# Mutations in a minibinder against mycothiol acetyltransferase

The target was mycothiol acetyltransferase from Planctomycetota.

Target sequence: MKYIRRFRMEVRCDAVSGTSELPDGYRWVRWTPELARRHARVKFLSFRSEIDTRLFSCFETYRGCLKLMNDICRQSSFFPDSTWLIAKQSFVDLSTLDCGTIQGMRVAEKLGAIQNVGIIRDARGLGLGRALVVKAIEGFRETGAQRVYLEVTADNRPAVALYESLGFRVTRTMFKAARRFSAPVRV

Starting binder sequence: MKKESIEDKFKRKIKEYKKKGPSNKDLADFAYELLNRLADESDDDDDYVLEVEVIEDGKVEIKFFDIV

Computed backbone of the complex, before any changes:
């Protein structure tokens, strides 16, 4: 198979179903520029060996993820109010573990975009991915955006199902050659 | 006489299929199968990629990208 099916999915901000509440022991970390390396690490840990590395070679290494994160946060459309980490507090040594990441872009006055949603493997199955998406949409809604879109590989069935459960619907089906691109960022 | 490009062959077959009045899902599935079949027929290390988007209203957009 030489082509990978991807979806563009969209939702109206006022039609989103779900909550951004986190399980006990998990907390939101608001974007600041100093967090770029932490976001990059979560991207690397979340996407390595995943299906999207066949399209986006930047996910194969931490350095590639760091370059991607720096490129994202330098774009004029980069949207801090929809860019978040999830961190877990360790009960044993009181250290923290970053376990989830999302980046938002404000691509037009009324249109937001979600770039990457990543959860490290050991933190999956806790509803954190759902919470990240809702949190990003809250940031878009509170600042006047009306719609949000994202792109996802169609074979990532858990992600597609998650987005559908939040009210996203497919508005475009895209077929991309199974070969590497430098970055998944769109404007 | 010139050989038909992959892009022109894809466009022609999509146009013929659309005459059957397919749903957007059926059109996307047909486009997917057609792209893979045409890629298998060329079956070499080409320096380009053909990308296709199927939009809600049944429009099909085609983009060519060279591998650099």
């Amino acid at each position: 198979m030489k082509y990978i099916r991807r979806f563009r999915m969209e939702v109206r901000c006022d039609a989103v179903s779900g909550t951004s509440e986190l399980p006990d022991g998990y907390r939101w970390v608001r974007w600041t520029p100093e967090l770029a390396r932490r976001h990059a690490r979560v991207k690397f840990l979340s996407f390595r060996s995943e299906i999207d590395t066949r399209l986006f070679s930047c996910f194969e290494t931490y350095r590639g993820c760091l370059k991607l994160m720096n490129d994202i946060c330098r774009q004029s459309s980069f949207f801090p109010d929809s860019t978040w980490l999830i961190a877990k507090q360790s009960f044993v040594d009181l250290s923290t573990l970053d376990c989830g990441t999302i980046q938002g872009m404000r691509v037009a006055e009324k249109l937001g975009a979600i770039q990457n949603v990543g959860i490290i493997r050991d933190a999956r199955g806790l509803g954190l991915g759902r919470a990240l998406v809702v949190k990003a949409i809250e940031g878009f809604r509170e600042t006047g955006a009306q719609r949000v879109y994202l792109e996802v590989t169609a074979d990532n069935r858990p992600a597609v199902a998650l987005y559908e459960s939040l009210g996203f619907r497919v508005t475009r089906t895209m077929f991309k050659a199974a070969r590497r691109f430098s970055a998944p960022v769109r404007v | 006489m010139k050989k038909e490009s992959i892009e022109d062959k894809f466009k022609r077959k999509i146009k013929e299929y659309k005459k059957k009045g397919p749903s957007n899902k059926d059109l996307a599935d047909f486009a997917y199968e057609l792209l893979n079949r045409l890629a298998d027929e060329s079956d070499d290390d080409d320096d380009y990629v053909l990308e296709v988007e199927v939009i809600e209203d049944g429009k099909v957009e085609i983009k060519f990208f060279d591998i650099v």

All structures and binding effects described here were predicted by computation, and none was measured.

## Trial 1: Tyrosine 32 to phenylalanine

Mutating tyrosine 32 to phenylalanine, in the binder's second helix, left the ranking about level with the starting design, which remained the baseline. The ring still lay against target Tyr3, Arg5 and Phe175 but no longer reached Met1. Binder Ala39 also lost its backbone hydrogen bond to target Lys2. The hydroxyl therefore appeared dispensable.

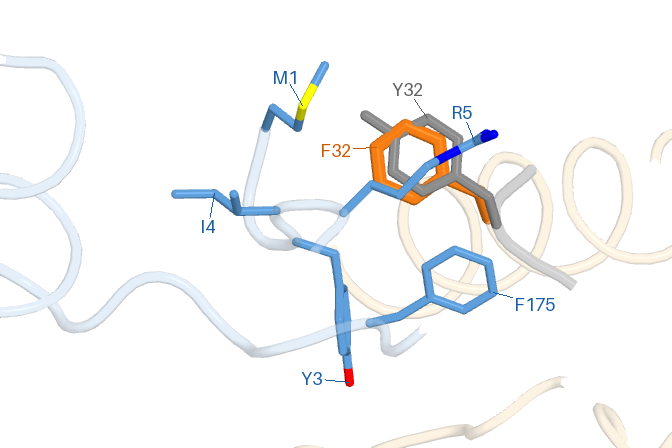
Tyrosine 32 to phenylalanine near target Tyr3, Arg5 and Phe175, with the old side chain gray, the new one orange and target residues blue. Throughout, dashed lines are the polar contacts of just the one model drawn; some don't hold up in repeat predictions, and the text doesn't count them.

## Trial 2: Isoleucine 67 to tryptophan

Changing isoleucine 67 to tryptophan made no real difference to the score. This loop position near the binder's C-terminus had lacked a steady target contact, whereas the large indole reached target Arg180, Ala183 and Pro184. Binder Asp46 also formed a salt bridge with target Arg179. The added contacts brought no predicted benefit, and the mutation was dropped.

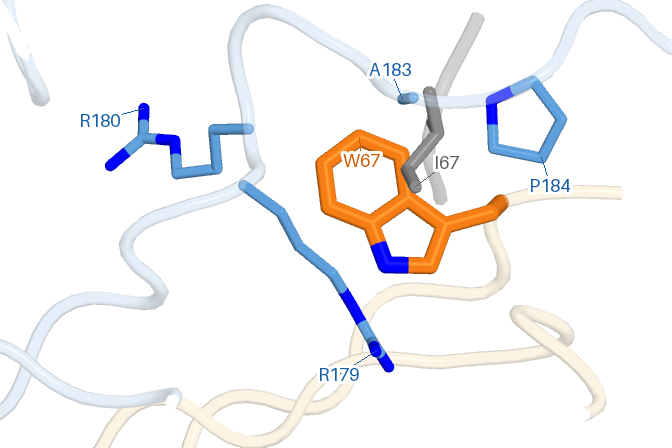
Isoleucine 67 to tryptophan beside target Arg180, Ala183 and Pro184.

## Trial 3: Valine 52 to isoleucine

With valine 52 mutated to isoleucine, the design ranked worse than the baseline. Val52, in the binder's first strand, had hydrogen-bonded backbone to backbone with target Phe175 and also rested against that residue. The mutant could not be placed reliably on the target. One possible reading is that this position had little room for an extra carbon.

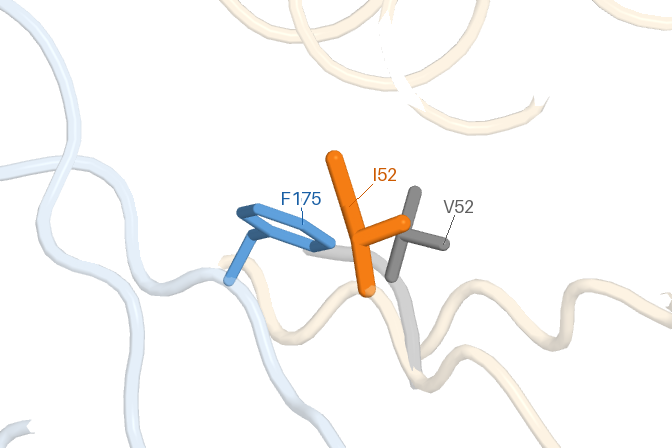
Valine 52 to isoleucine with target Phe175.

## Trial 4: Alanine 31 to glutamate, tyrosine 48 to glycine, valine 49 to isoleucine and isoleucine 55 to lysine

Together, alanine 31 to glutamate, tyrosine 48 to glycine, valine 49 to isoleucine and isoleucine 55 to lysine scored below the baseline. Ala31 in the binder's second helix had grazed target Phe175. In its first strand, Val49 had contacted target Ala177, Ile55 had contacted target Arg172, and Tyr48 had no steady partner. The mutant's binding geometry was uncertain, and no single mutation could be blamed.

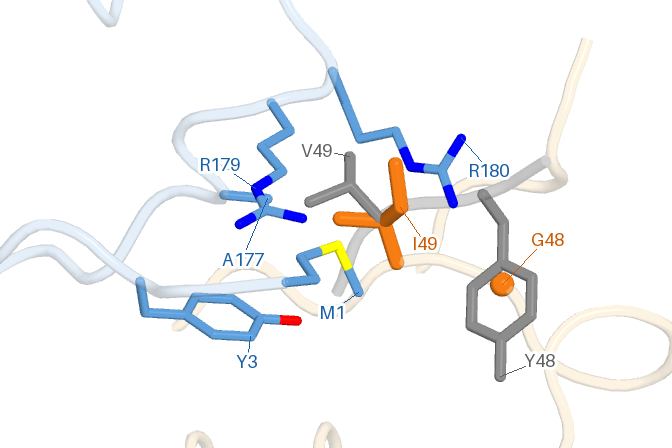
Valine 49 to isoleucine and tyrosine 48 to glycine, with target Tyr3, Ala177 and Arg179.

## Trial 5: Valine 49 to isoleucine

On its own, valine 49 to isoleucine ranked far better and became the new baseline. The position's contact with target Ala177 actually became lighter. Elsewhere, salt bridges appeared between binder Asp40 and target Lys2, and between binder Glu61 and target Arg172. The longer side chain may have adjusted how the strand sat, but its direct contact did not explain so large a gain.

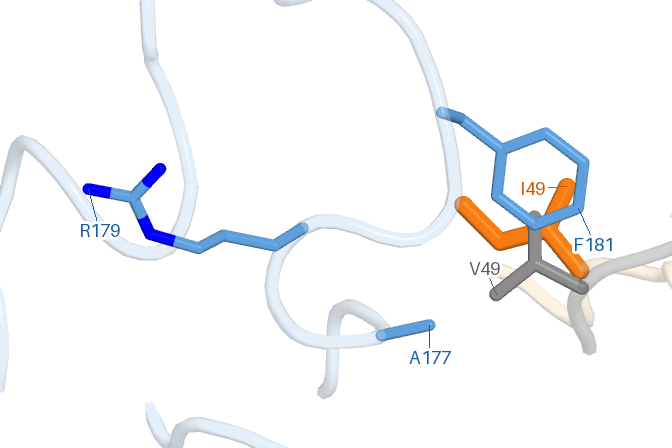
Valine 49 to isoleucine near target Ala177, Arg179 and Phe181.

## Trial 6: Glutamate 7 to arginine

Replacing glutamate 7 with arginine, in the binder's first helix, gave a score below the baseline. Neither residue had a lasting target contact, and binder Tyr32 gained a hydrogen bond to the backbone of target Tyr3, so the contacts did not account for the decline. The charge reversal may have been unfavorable near an arginine-rich target.

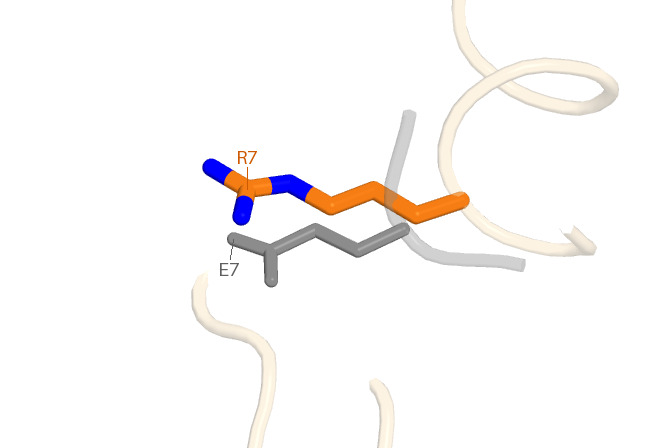
Glutamate 7 to arginine, with no target residue close enough to be drawn.

## Trial 7: Leucine 50 to phenylalanine

The mutation of leucine 50 to phenylalanine ranked far worse. Both residues, in the binder's first strand, only brushed target Tyr3 and Phe175, but the binder shifted on the target. Binder Ala31 gained contact with target Phe175, and binder Tyr32 and Ala39 made new contacts with target Tyr3. The salt bridges from binder Asp40 and Glu61 were lost. The ring may have fitted poorly among its neighbors in this baseline.

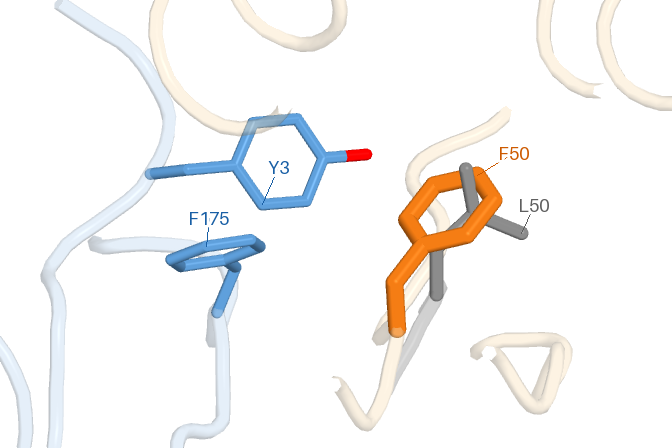
Leucine 50 to phenylalanine near target Tyr3 and Phe175, with the old binder laid onto the new pose.

## Trial 8: Isoleucine 55 to glutamate

Mutating isoleucine 55 to glutamate put the score far below the baseline. The glutamate still lay against target Arg172 but formed no salt bridge with it. Binder Glu61 lost its own bridge to that arginine, and binder Ala39 lost its hydrogen bond to target Lys2, although binder Tyr32 gained one to target Tyr3. A nonpolar side chain probably suited the hydrocarbon stem of Arg172 better than an unpaired charge did.

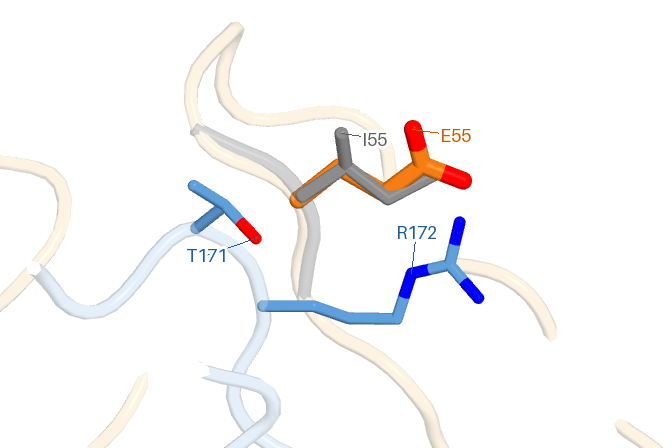
Isoleucine 55 to glutamate beside target Thr171 and Arg172.

## Trial 9: Aspartate 45 to proline

The design with aspartate 45 changed to proline ranked worse. This binder loop position had no consistent target contact in either form. Binder Tyr32 gained a hydrogen bond to the backbone of target Tyr3, but binder Lys63 came close to target Arg172. Repulsion between those positive charges may have contributed in this baseline.

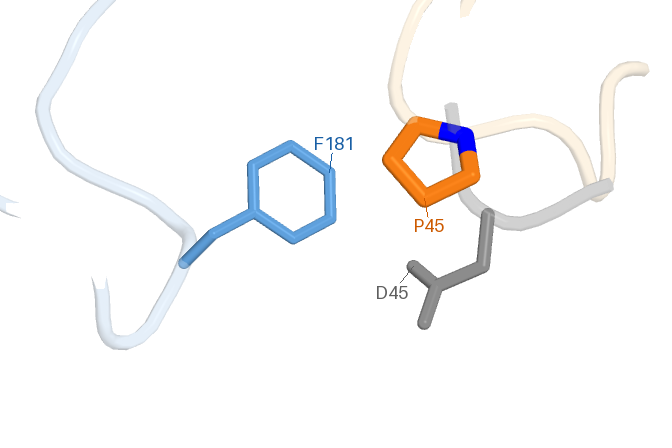
Aspartate 45 to proline near target Phe181, with the old binder laid onto the new pose.

## Trial 10: Valine 54 to isoleucine

Valine 54 to isoleucine, in the binder's first strand, scored below the baseline. The backbone hydrogen bond with target Thr173 persisted, and the longer side chain additionally reached target Phe175. No contact was lost to explain the decline, and more nonpolar contact was evidently not enough to help.

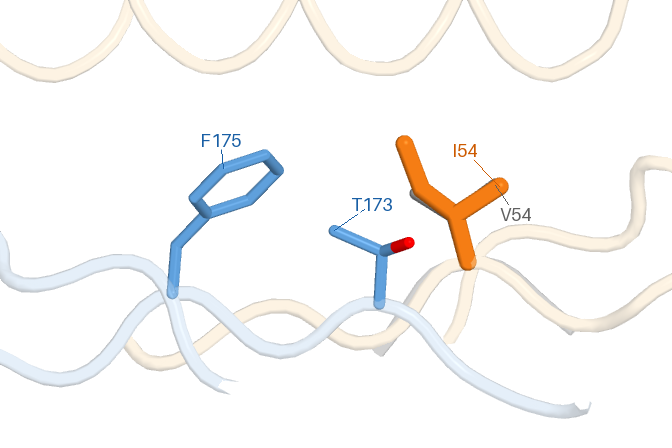
Valine 54 to isoleucine near target Thr173 and Phe175.

## Trial 11: Glutamate 53 to threonine

Changing glutamate 53 to threonine produced a design that ranked better and was carried forward as the baseline. Glu53, in the binder's first strand, had formed a salt bridge with target Arg172 and touched Met174. Threonine nestled against both without a charge, and binder Glu61 also lost its bridge to Arg172. Threonine's branched side chain favors strand conformations, which, with the close fit, may have outweighed the lost ion pairs.

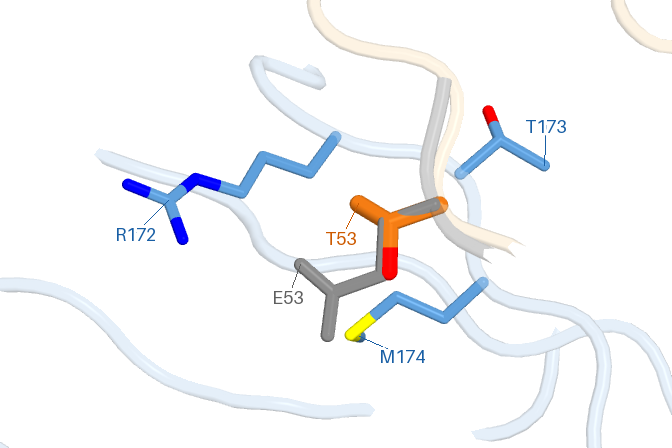
Glutamate 53 to threonine with target Arg172, Thr173 and Met174.

## Trial 12: Isoleucine 55 to phenylalanine

Isoleucine 55 to phenylalanine scored about even with the baseline and was not kept. The ring took over the contact with target Arg172, while binder Tyr32 gained contact with target Met1 and binder Ile49 with target Ala177. Set beside the glutamate result, this suggested that nonpolar character mattered more than exact shape here.

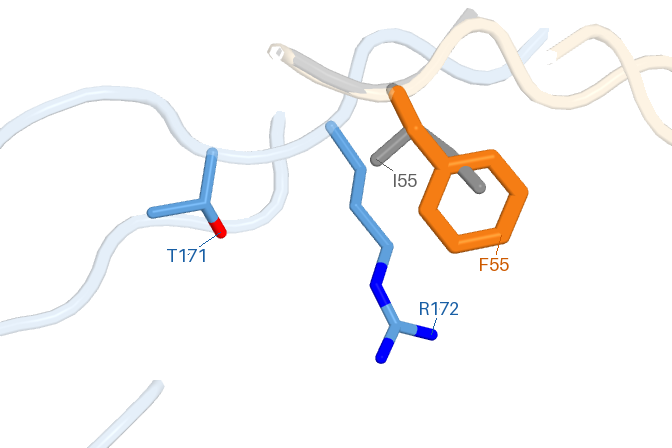
Isoleucine 55 to phenylalanine beside target Thr171 and Arg172.

## Trial 13: Leucine 50 to phenylalanine

In the baseline carrying Thr53, leucine 50 to phenylalanine again ranked far worse. The backbone of Leu50 had hydrogen-bonded to target Tyr3, whereas Phe50 only skimmed target Tyr3 and Phe175. Binder Tyr32 lost its contact with target Tyr3 and gained one with Met1. Binder Ile49 contacted target Ala177, and binder Glu51 bridged to target Lys176. Those gains apparently did not offset the looser hold on Tyr3.

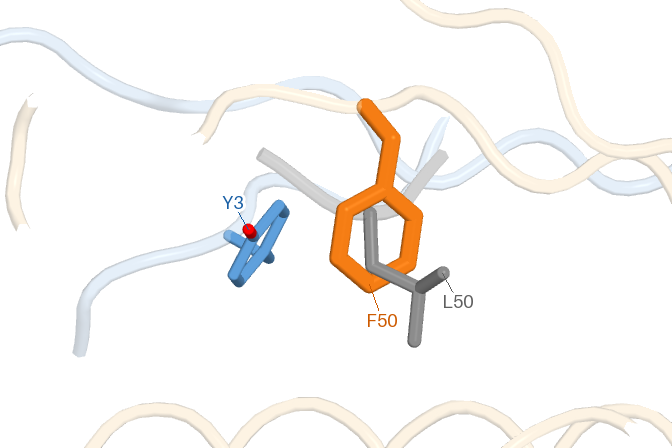
Leucine 50 to phenylalanine next to target Tyr3.

## Trial 14: Tyrosine 32 to leucine

With tyrosine 32 mutated to leucine, the design scored far below the baseline. Leucine touched the same target residues, Tyr3 and Phe175, so the difference did not lie in its partners. Since phenylalanine had been tolerated earlier, this aromatic patch probably favored a broad, flat ring over a branched aliphatic group.

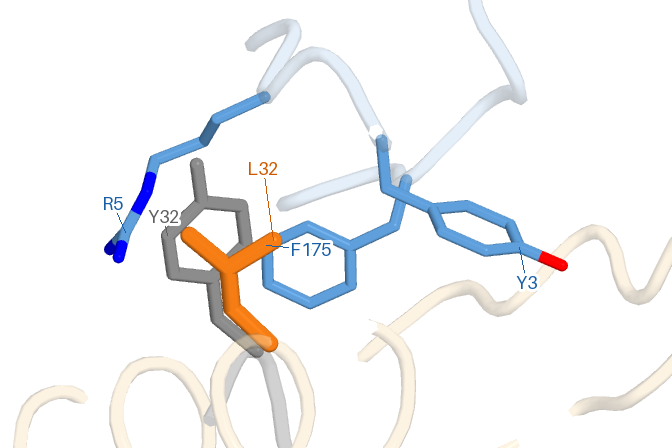
Tyrosine 32 to leucine among target Tyr3, Arg5 and Phe175.

## Trial 15: Aspartate 29 to glutamate

Lengthening aspartate 29 to glutamate, in the binder's second helix, made the design rank far worse. Both acids formed a salt bridge with target Arg5, leaving the decline unexplained by contacts alone. The shorter, less flexible aspartate may have held that bridge in a better geometry.

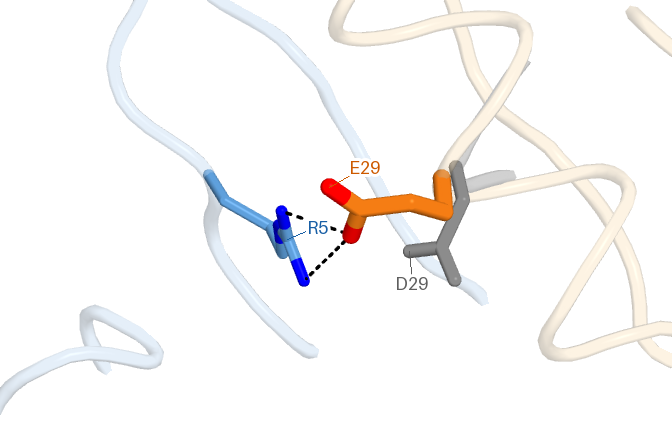
Aspartate 29 to glutamate with target Arg5.

## Trial 16: Alanine 31 to valine, leucine 50 to phenylalanine, valine 54 to isoleucine and isoleucine 55 to phenylalanine

Combining alanine 31 to valine, leucine 50 to phenylalanine, valine 54 to isoleucine and isoleucine 55 to phenylalanine scored above the baseline, and all four were kept. Binder Val31 sat against target Phe175, which alanine had only grazed. Binder Phe50 now retained the backbone hydrogen bond to target Tyr3 and also lay against that residue. Binder Ile54 preserved the backbone pairing with target Thr173, and binder Phe55 the contact with target Arg172. Elsewhere, binder Ile49 gained contact with target Ala177, and binder Ala28 left target Thr173.

Singly, Phe50 had ranked far worse, Ile54 worse and Phe55 about the same. Val31 had not been tried alone, so it could not be given the credit. The larger nonpolar residues may have fitted together in a way that depended on their combination.

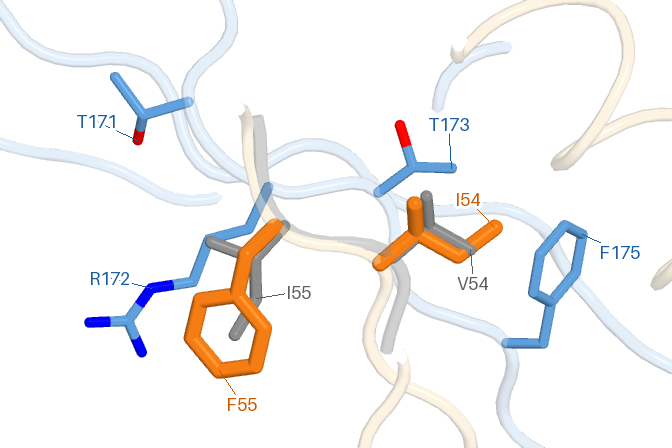
Valine 54 to isoleucine and isoleucine 55 to phenylalanine, with target Arg172, Thr173 and Phe175.

## Trial 17: Alanine 28 to serine

Alanine 28 to serine, in the binder's second helix, ranked about the same, and the baseline stood. Alanine's contact with target Phe175 gave way to a hydrogen bond with target Arg5. Binder Tyr32 also reached target Arg5, binder Ile54 reached target Phe175, and binder Asn36 hydrogen-bonded to the backbone of target Tyr3. The exchange of nonpolar for polar contact appeared roughly even.

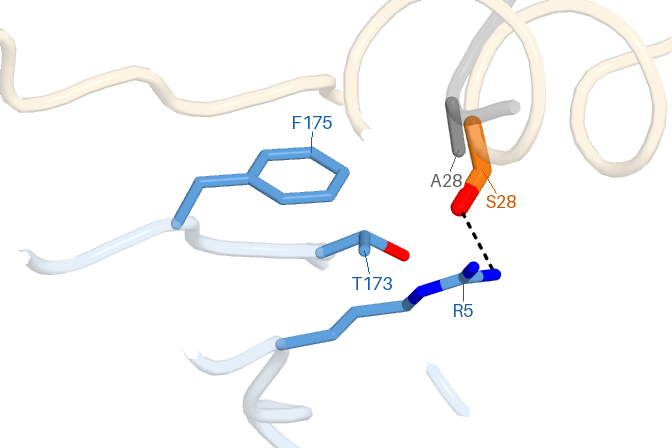
Alanine 28 to serine near target Arg5, Thr173 and Phe175.

## Trial 18: Aspartate 45 to proline

In this baseline, aspartate 45 to proline left the score essentially unchanged and was not adopted. Aspartate had lacked a steady partner, while the proline's backbone hydrogen-bonded to target Lys2. Binder Ala28 lost contact with target Phe175. The earlier penalty did not recur, suggesting that it depended on the surrounding design.

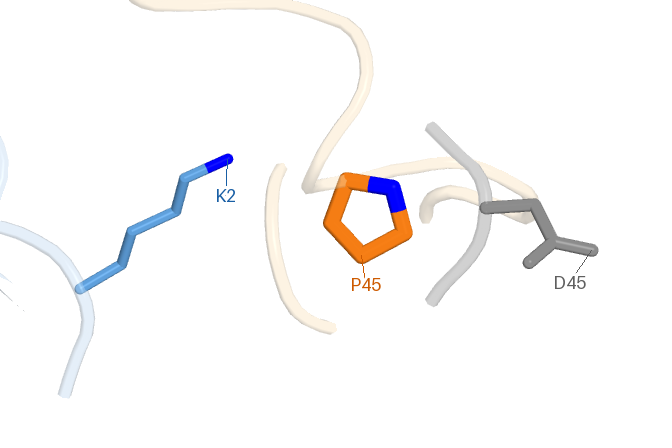
Aspartate 45 to proline near target Lys2, with the old binder laid onto the new pose.

## The best design

The design from trial 16 was the best overall. It ranked far better than the start and had a confidently predicted interface, carrying Val31, Ile49, Phe50, Thr53, Ile54 and Phe55 as its mutations.

Final binder sequence: MKKESIEDKFKRKIKEYKKKGPSNKDLADFVYELLNRLADESDDDDDYIFEVTIFEDGKVEIKFFDIV

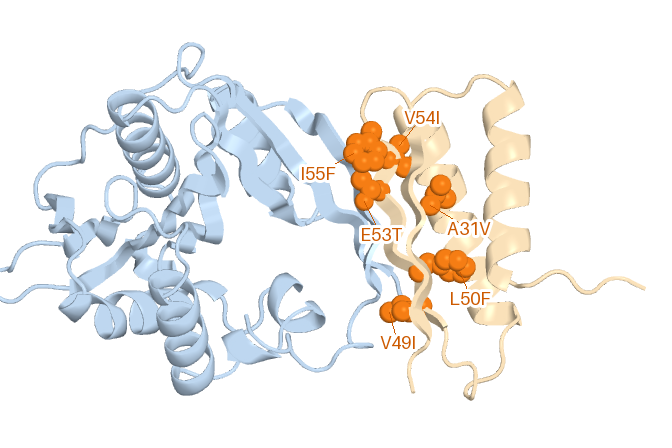
The whole final complex, with the target pale blue, the binder pale orange and the side chains that differ from the start as orange spheres.

## What the predictions favored

The predictions favored a binder strand paired with the target's strand, through backbone hydrogen bonds from binder Val52, Ile54 and Glu56 to target Phe175, Thr173 and Thr171. Along it, they preferred isoleucine at 49, valine at 52, threonine over glutamate at 53, and a nonpolar residue at 55 against target Arg172.

The binder's second helix covered target Phe175 with Ala28, Val31, Tyr32 and Leu35, the last two also reaching target Tyr3. Position 32 did best with an aromatic ring, and position 28 accepted alanine or serine. Binder Asp29 and Glu56 paired with target Arg5 and Arg169, although position 56 was never varied.

The predictions disfavored glutamate at binder positions 29 and 55, leucine at 32, isoleucine at 52 and arginine at 7. Phe50 and Ile54 were favorable only as part of the combination with Val31 and Phe55. Added peripheral contacts, such as those from tryptophan at 67, brought no predicted gain in binding.